# Interface mutations in an antibody Fv designed against TFB5

The starting design was an antibody Fv modelled against subunit TFB5 of general transcription and DNA repair factor IIH, from Magnoliopsida. All structures and binding outcomes were computed, with none measured experimentally.

Target: MVNATKGLFVSCDIPMAQFIVNLNASLPAAHKFIIHVLDSTHFFVQPDVAGMIRSAISEFRDQNSYEKPT

Starting design: VH: EVKLVESGGGLVQPGGSLKLSCATSGFKFSEADYYWVRQNSEKRLEWVAFIDDDDSDTFYADIVKGRFTISRDNAKNTLYLQMSRLKSEDTAMYYCTRAFLQISSDDTDPQIMEDWGQGTLVTVSA VL: DIQMTQTTSSLSASLGDRVTISCRASQDIGNNLNWYQQKPDGTVKLLIFYASGRMSGVPSRFSGSGSGTDYSLTISNLEQEDIATYFCQQSTGHSPTFGGGTKLEIL

A model of the two together, with the target as the first chain:
Amino acid sequence: MVNATKGLFVSCDIPMAQFIVNLNASLPAAHKFIIHVLDSTHFFVQPDVAGMIRSAISEFRDQNSYEKPT
Amino acid sequence: EVKLVESGGGLVQPGGSLKLSCATSGFKFSEADYYWVRQNSEKRLEWVAFIDDDDSDTFYADIVKGRFTISRDNAKNTLYLQMSRLKSEDTAMYYCTRAFLQISSDDTDPQIMEDWGQGTLVTVSA
Amino acid sequence: DIQMTQTTSSLSASLGDRVTISCRASQDIGNNLNWYQQKPDGTVKLLIFYASGRMSGVPSRFSGSGSGTDYSLTISNLEQEDIATYFCQQSTGHSPTFGGGTKLEIL
């Protein structure tokens, strides 16, 4: 196995978990990233979306981060 | 391919010292957290030490506190365990492990040992 | 510390069988329970995390279940390569602790 990370364990609160589920549902089948739904707040996801998930959690946690420059 | 290779084990007298090394390859060493875990002659597994990716947080099992020091050298992709004042109960196979990657909205570590080395044997003869 | 108990220290089964290995925690661990396989040569690998999450590359015949204090690893359709000792381990944020292991032999 090349590039040794097999997945990413995500632990979050319920609002963030719903956001992650909805984001995954919005993608075409070839781009779905959730490997396991372990419970309502714990997921195992494809490692290649780590940056996307970290950014989404950071932006969601900041809640009033209106000044995002995207 | 993820590899972790321990070395530096051997036979040592009680009260002696050893330094174990764990050479790594196949992943970004500096971005990972690490554990040392040992297995005694009765096959019991015990956590020994933890170090996070920025060297600021280390934790030790109570039985080794003050005697063992975990450290890392990011330039050499190598994890270390310095053992001092060794006792017969420290006799074990010592494994280095790479911690499971986690994103958490709270500040919890998963405490899951994803990848394990082959181990290096430390024998402290009475 | 949280004590992890695997009451069965060894078991024997035939190729193709289904076996269940049990693990009990001294308190509720909230699915923070992981399973490791140690082959006879000493090689250790993570099989199951968070009670039921299967690592990529682990055959689907391995499954984890349970909640609270009681957890199980089930191995179906046993193959020769499944000869190993299986350890549970809690990961609640307390000092991590392991069960005593269950050695599986296939004959």
């Amino acid at each position: 196995m090349v590039n040794a990370t097999k997945g990413l364990f995500v632990s979050c609160d319920i609002p963030m978990a719903q956001f992650i589920v909805n984001l995954n549902a919005s993608l075409p089948a070839a781009h779905k990233f959730i490997i396991h739904v372990l419970d309502s707040t714990h997921f195992f996801v494809q490692p290649d979306v780590a940056g996307m998930i970290r950014s989404a959690i950071s932006e969601f946690r900041d809640q009033n981060s209106y000044e995002k420059p995207t | 391919e993820v590899k972790l290779v321990e070395s530096g084990g051997g036979l040592v007298q009680p009260g002696g010292s050893l330094k174990l090394s764990c050479a790594t390859s196949g992943f970004k060493f500096s971005e990972a957290d690490y554990y040392w875990v040992r297995q005694n002659s009765e096959k019991r597994l015990e956590w020994v030490a933890f170090i996070d990716d920025d060297d600021s947080d280390t934790f030790y099992a109570d039985i080794v506190k003050g005697r063992f020091t975990i450290s890392r050298d990011n330039a050499k992709n190598t994890l270390y365990l310095q053992m001092s004042r060794l006792k017969s109960e420290d006799t074990a196979m010592y494994y280095c492990t790479r911690a499971f990657l986690q994103i958490s909205s709270d500040d919890t570590d998963p405490q899951i040992m994803e990848d394990w080395g082959q181990g290096t044997l430390v024998t402290v003869s009475a | 510390d949280i004590q992890m108990t695997q009451t069965t220290s060894s078991l024997s089964a035939s190729l193709g069988d289904r076996v269940t290995i049990s693990c009990r925690a001294s308190q509720d661990i909230g699915n923070n329970l992981n399973w490791y396989q140690q082959k006879p040569d000493g090689t250790v690998k993570l099989l199951i995390f968070y009670a039921s999450g299967r690592m990529s590359g682990v055959p689907s015949r391995f499954s984890g279940s349970g909640s609270g204090t009681d957890y199980s690893l089930t191995i179906s359709n046993l193959e020769q390569e499944d000869i190993a000792t299986y350890f549970c381990q809690q990961s609640t944020g307390h000092s991590p602790t392991f069960g005593g292991g269950t050695k599986l032999e296939i004959l």

Numbering is sequential along each chain. Antibody residues are marked VH or VL, and unmarked residues belong to the target.

CDR-H3 lay along a target strand, with VH L101, I103 and S105 making backbone hydrogen bonds to F9 and S11. VH I103 also reached the helix bearing I53 and R54. VH F100 and VL F49 rested against F9 and F44, while VL Y50 hydrogen-bonded to D39 and H42.

## VL G53E

VL G53E tied with the starting design in predicted binding. This CDR-L2 glycine only grazed H36 and L38. Glutamate leaned on L38, but contacts elsewhere shifted both ways, including loss of the VL R54 hydrogen bond to H36. The mutation was not kept.

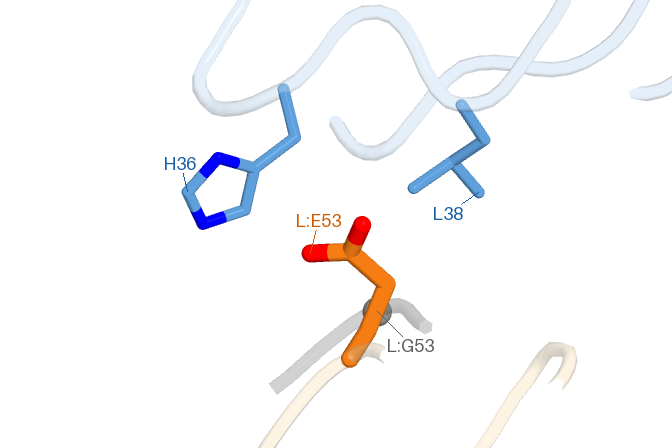
VL G53E near target H36 and L38, with the old side chain gray, the new one orange and target residues blue. The close-ups each come from a single predicted structure, whose polar contacts are dashed; a bond that most other predictions lack is treated as absent in the text.

## VL F49Y + VL S56A

With the starting design as baseline, VL F49Y + VL S56A left predicted affinity about level. At framework position VL 49, tyrosine retained L38 and F44 but lost F9. Alanine in CDR-L2 still touched K6, suggesting that this contact needed no hydroxyl. Neither mutation was kept.

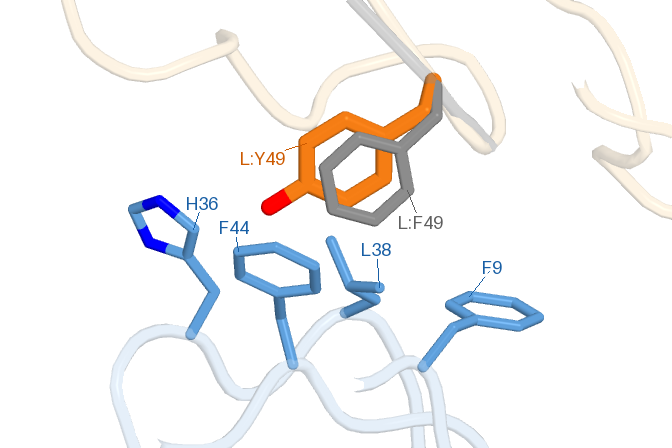
VL F49Y with target F9, L38 and F44.

## VH F100Y + VH S105P

The VH F100Y + VH S105P change hurt predicted binding and was dropped. The mutant could not be placed reliably on the target. Proline lacks the amide hydrogen used in backbone pairing, which may have disturbed the link to S11, while tyrosine added a polar group near F9 and F44. Either could have been responsible.

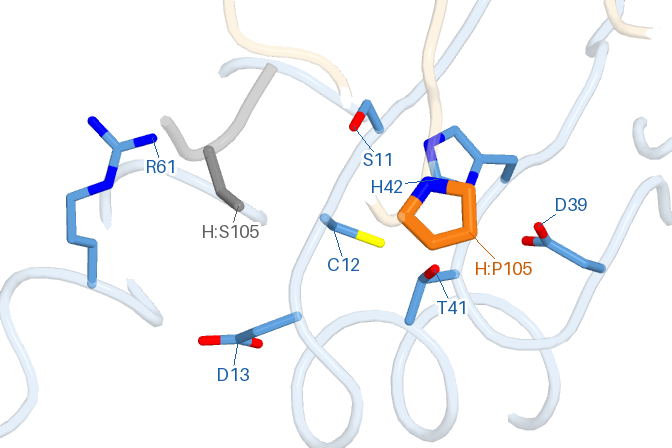
VH S105P laid onto the earlier design's pose, near target S11, C12, D13 and R61.

## VH F100L

With VH F100L applied, predicted binding was greatly enhanced, and this mutant became the best design so far. Leucine touched F9 and F44 as phenylalanine had. New contacts appeared around it: VH L101 with L8, VH I112 with F9 and VL M55 with F44. The smaller hydrophobic side chain probably let its neighbours settle closer.

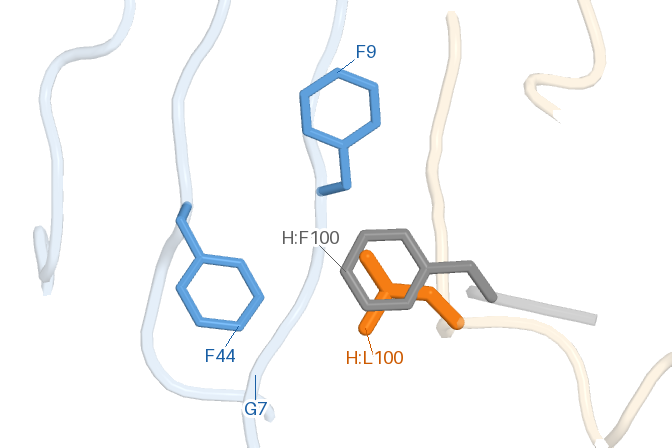
VH F100L beside target F9 and F44.

## VH L100P + VL S56T

For VH L100P + VL S56T, the computed verdict was strongly unfavorable. The original residues had met F9, F44 and K6, but the mutant had no dependable binding geometry. Proline may have distorted CDR-H3 just ahead of its paired segment, although the threonine's contribution was not isolated.

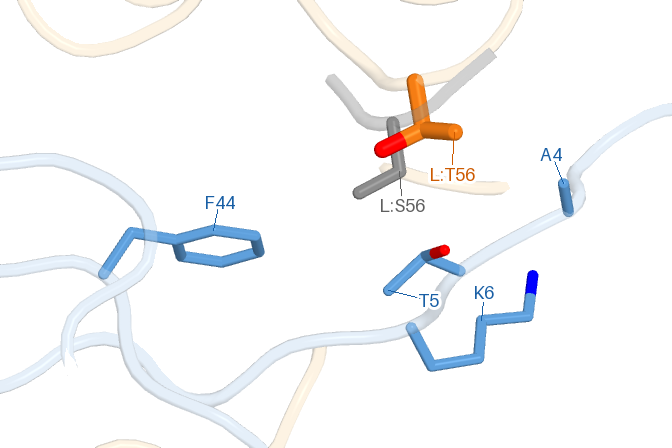
VL S56T near target T5 and K6.

## VH L101E

VH L101E had a neutral effect on predicted binding and was not retained. Glutamate preserved the L8 contact and the backbone bond to F9, and formed a salt bridge with R54. Its own T5 contact and that of VH L100 with F9 disappeared, possibly offsetting the charge pairing.

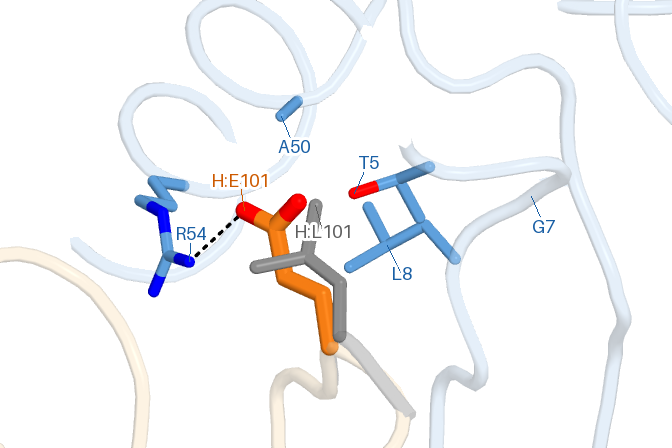
VH L101E with target T5, L8 and R54.

## VL F49P

Between VL F49P and the best design so far, the predicted advantage lay heavily with the latter. Phenylalanine had covered the hydrophobic patch of F9, L38 and F44, whereas the mutant's placement was uncertain. Proline presumably removed that cover and may also have strained the framework leading into CDR-L2.

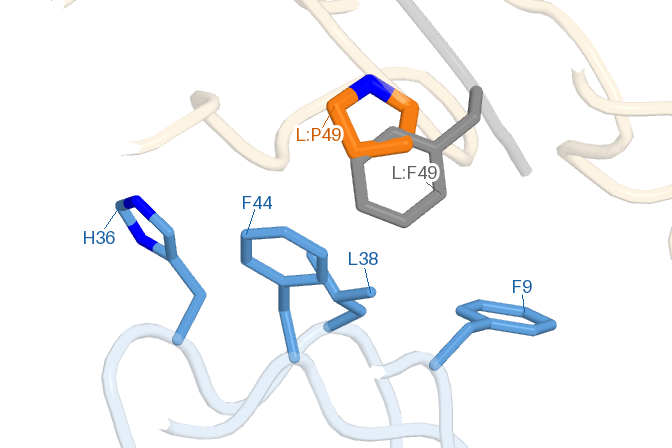
VL F49P facing target F9, L38 and F44.

## VH S105I

Relative to the best design so far, VH S105I raised predicted affinity and was carried forward. Like serine, isoleucine touched C12 and hydrogen-bonded through its backbone to S11 and R61. The unchanged contacts did not explain the gain, though a branched hydrophobic residue may suit this strand-like segment.

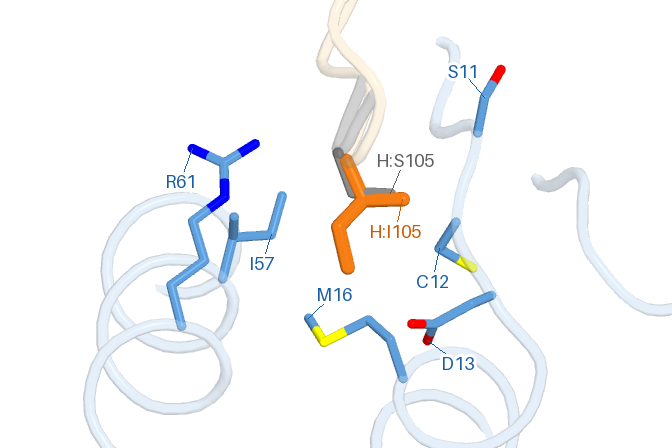
VH S105I near target S11, C12 and R61.

## VH Q102S + VH I105T

The VH Q102S + VH I105T change was neutral for predicted binding. Serine maintained the glutamine's contact with F9. Threonine, branched like isoleucine but more polar, preserved the existing interactions and also reached I57. Neither mutation was adopted.

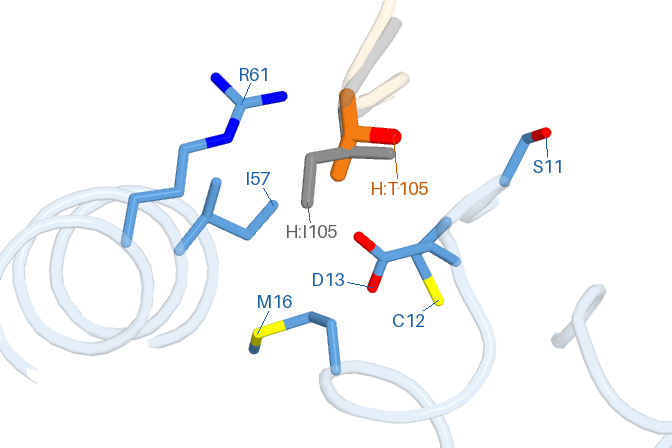
VH I105T with target S11, C12, I57 and R61.

## VH I105Y

With VH I105Y applied, binding was predicted to be reduced. Tyrosine kept S11 and C12 and spread onto the helical residues M16, I57 and R61, but the backbone hydrogen bond to R61 was lost. The ring may have been too bulky for this site, and isoleucine stayed.

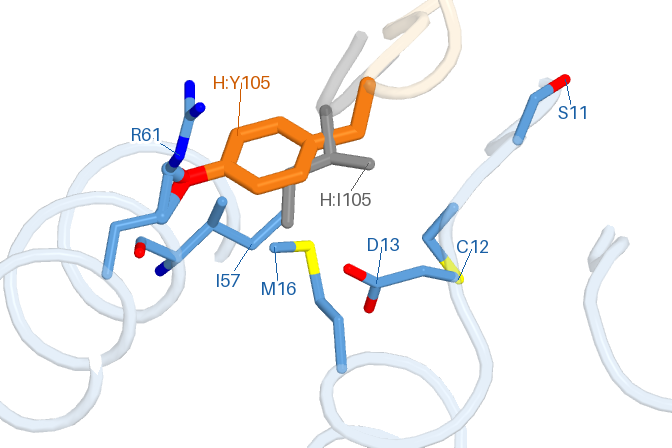
VH I105Y near target M16, I57 and R61.

## VH L101M

For VH L101M, the computed binding verdict was neutral, so leucine remained. Methionine held the T5 contact and the backbone bond to F9 but lost L8. Together with the glutamate mutant, this suggested that the backbone mattered more here than the side chain.

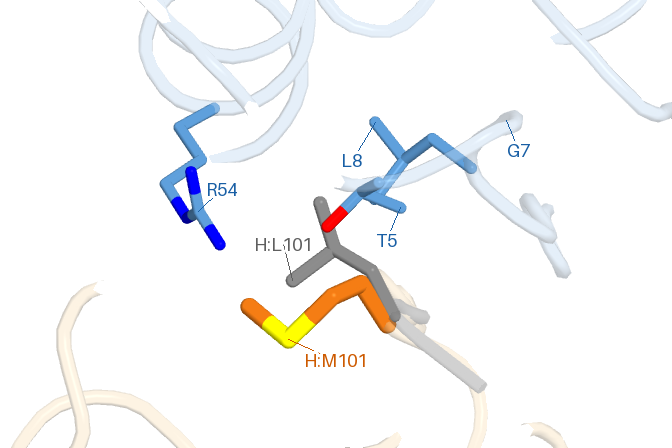
VH L101M beside target T5 and L8.

## VH D106Y

VH D106Y had no clear effect on predicted binding and was not kept. This CDR-H3 aspartate had only brushed R61. Tyrosine lay against S11 and P69 and hydrogen-bonded to the C12 backbone, while VH I105 gained D13. These additions, perhaps too peripheral, brought no evident benefit.

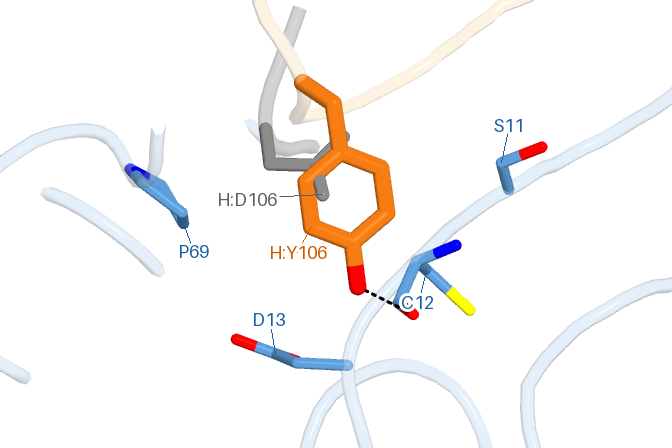
VH D106Y with target S11, C12 and P69.

## VH L100R + VH I103V

VH L100R + VH I103V fell far behind the best design so far in predicted binding, and no trustworthy complex emerged. Arginine put a charge where leucine had met F44. Valine shortened a side chain that had spanned L8, A50, I53, R54 and I57. Both plausibly weakened hydrophobic packing, but their effects were not separated.

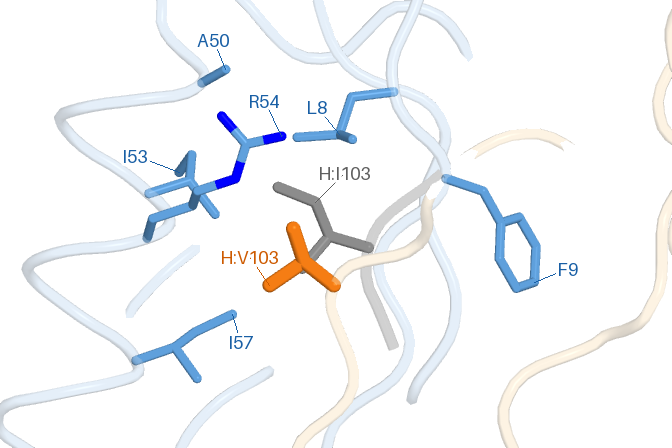
VH I103V among target L8, A50, I53, R54 and I57.

## VL Y50L

Against the best design so far, VL Y50L sharply lowered predicted affinity, leaving the binding mode unresolved. This CDR-L2 tyrosine had combined contacts to F9 and L38 with hydrogen bonds to D39 and H42. Leucine offers neither a ring nor a hydroxyl, and probably could not serve this mixed nonpolar and polar surface.

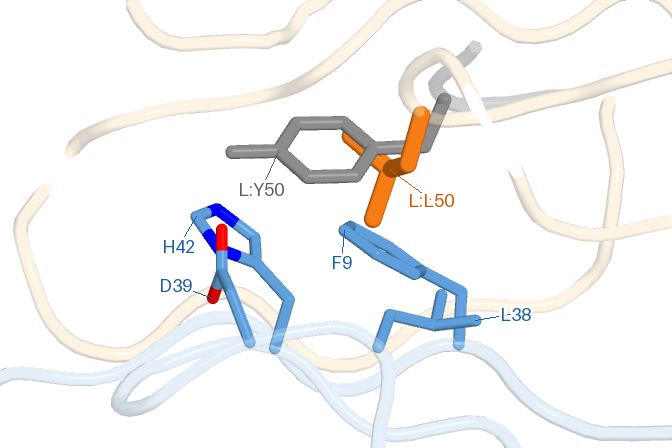
VL Y50L near target F9, L38, D39 and H42.

## VH I105T

The VH I105T change alone hurt predicted binding and was set aside. Threonine kept the C12 contact and the backbone bonds and added packing against I57 and R61, so the contacts did not account for the decline. The earlier tie suggested that VH Q102S had compensated for it.

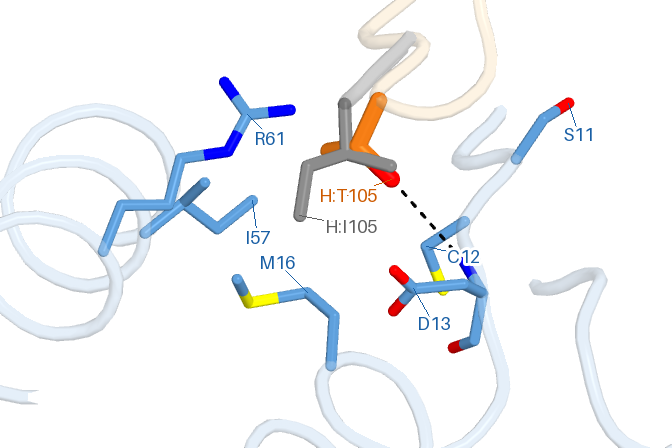
VH I105T beside target C12, I57 and R61.

## VH L100F

With VH L100F restoring the original residue, predicted binding was greatly reduced. Phenylalanine touched F9 and F44, where leucine in this background met only F44, but VH P110 and VH I112 both lost F9. The ring again appeared to keep its neighbours from the target, and leucine was retained.

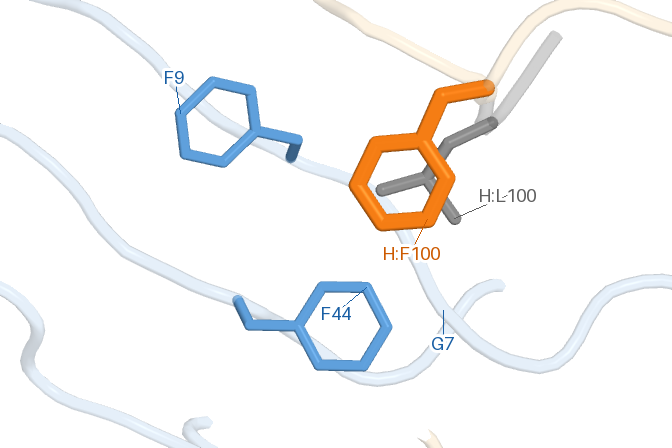
VH L100F with target F9 and F44.

## VH Q102A + VH I103L

For VH Q102A + VH I103L, the computed verdict was favorable, and both mutations were carried forward. Alanine still touched F9, so a long polar side chain seemed unnecessary. Leucine preserved the backbone bonds to F9 and S11 and the contacts with L8, A50, I53 and R54, losing I57. The contacts did not explain the gain, and neither mutation could be credited alone.

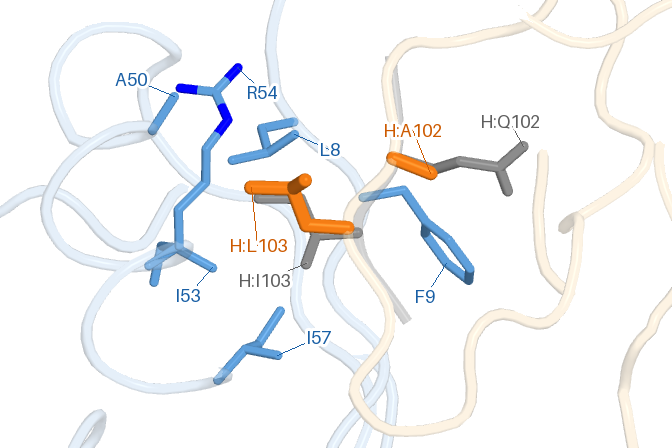
VH Q102A + VH I103L near target L8, F9, I53 and R54.

## Final design and target preferences

The best design overall carried VH F100L + VH Q102A + VH I103L + VH S105I. It had a confidently modelled interface and was predicted to bind far better than the start.

Final design: VH: EVKLVESGGGLVQPGGSLKLSCATSGFKFSEADYYWVRQNSEKRLEWVAFIDDDDSDTFYADIVKGRFTISRDNAKNTLYLQMSRLKSEDTAMYYCTRALLALSIDDTDPQIMEDWGQGTLVTVSA VL: DIQMTQTTSSLSASLGDRVTISCRASQDIGNNLNWYQQKPDGTVKLLIFYASGRMSGVPSRFSGSGSGTDYSLTISNLEQEDIATYFCQQSTGHSPTFGGGTKLEIL

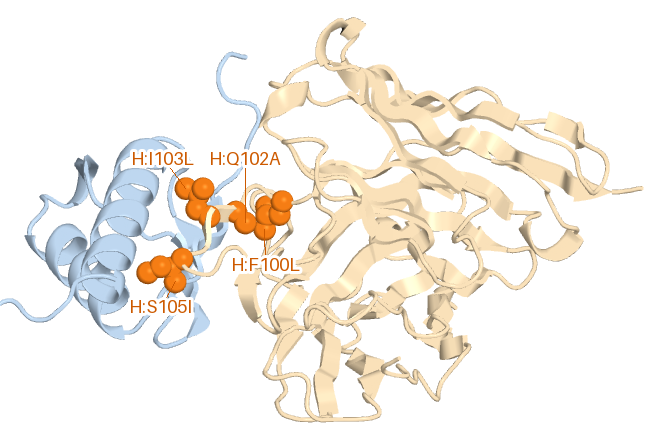
The final complex, with the target pale blue, the antibody pale orange and side chains differing from the start shown as orange spheres.

The predictions favored a CDR-H3 whose backbone paired with F9 and S11, supported by aliphatic side chains. Leucine suited VH 100 beside F9 and F44, and isoleucine suited VH 105 beside C12 and R61. Alanine at VH 102 was favored jointly with leucine at VH 103, which bridged L8 and the target helix. Across the F9 and L38 surface, the models favored an aromatic residue at VL 49 and tyrosine at VL 50, with its hydrogen bonds to D39 and H42.

VH 101, VH 106 and VL 53 tolerated the mutations tried, but new contacts there gave no predicted gain. The predictions argued against phenylalanine at VH 100, tyrosine or threonine alone at VH 105, proline at VL 49 and leucine at VL 50. Proline at VH 100 or VH 105, tyrosine or arginine at VH 100, and valine at VH 103 also warranted caution, although each appeared only in an unfavorable double mutant.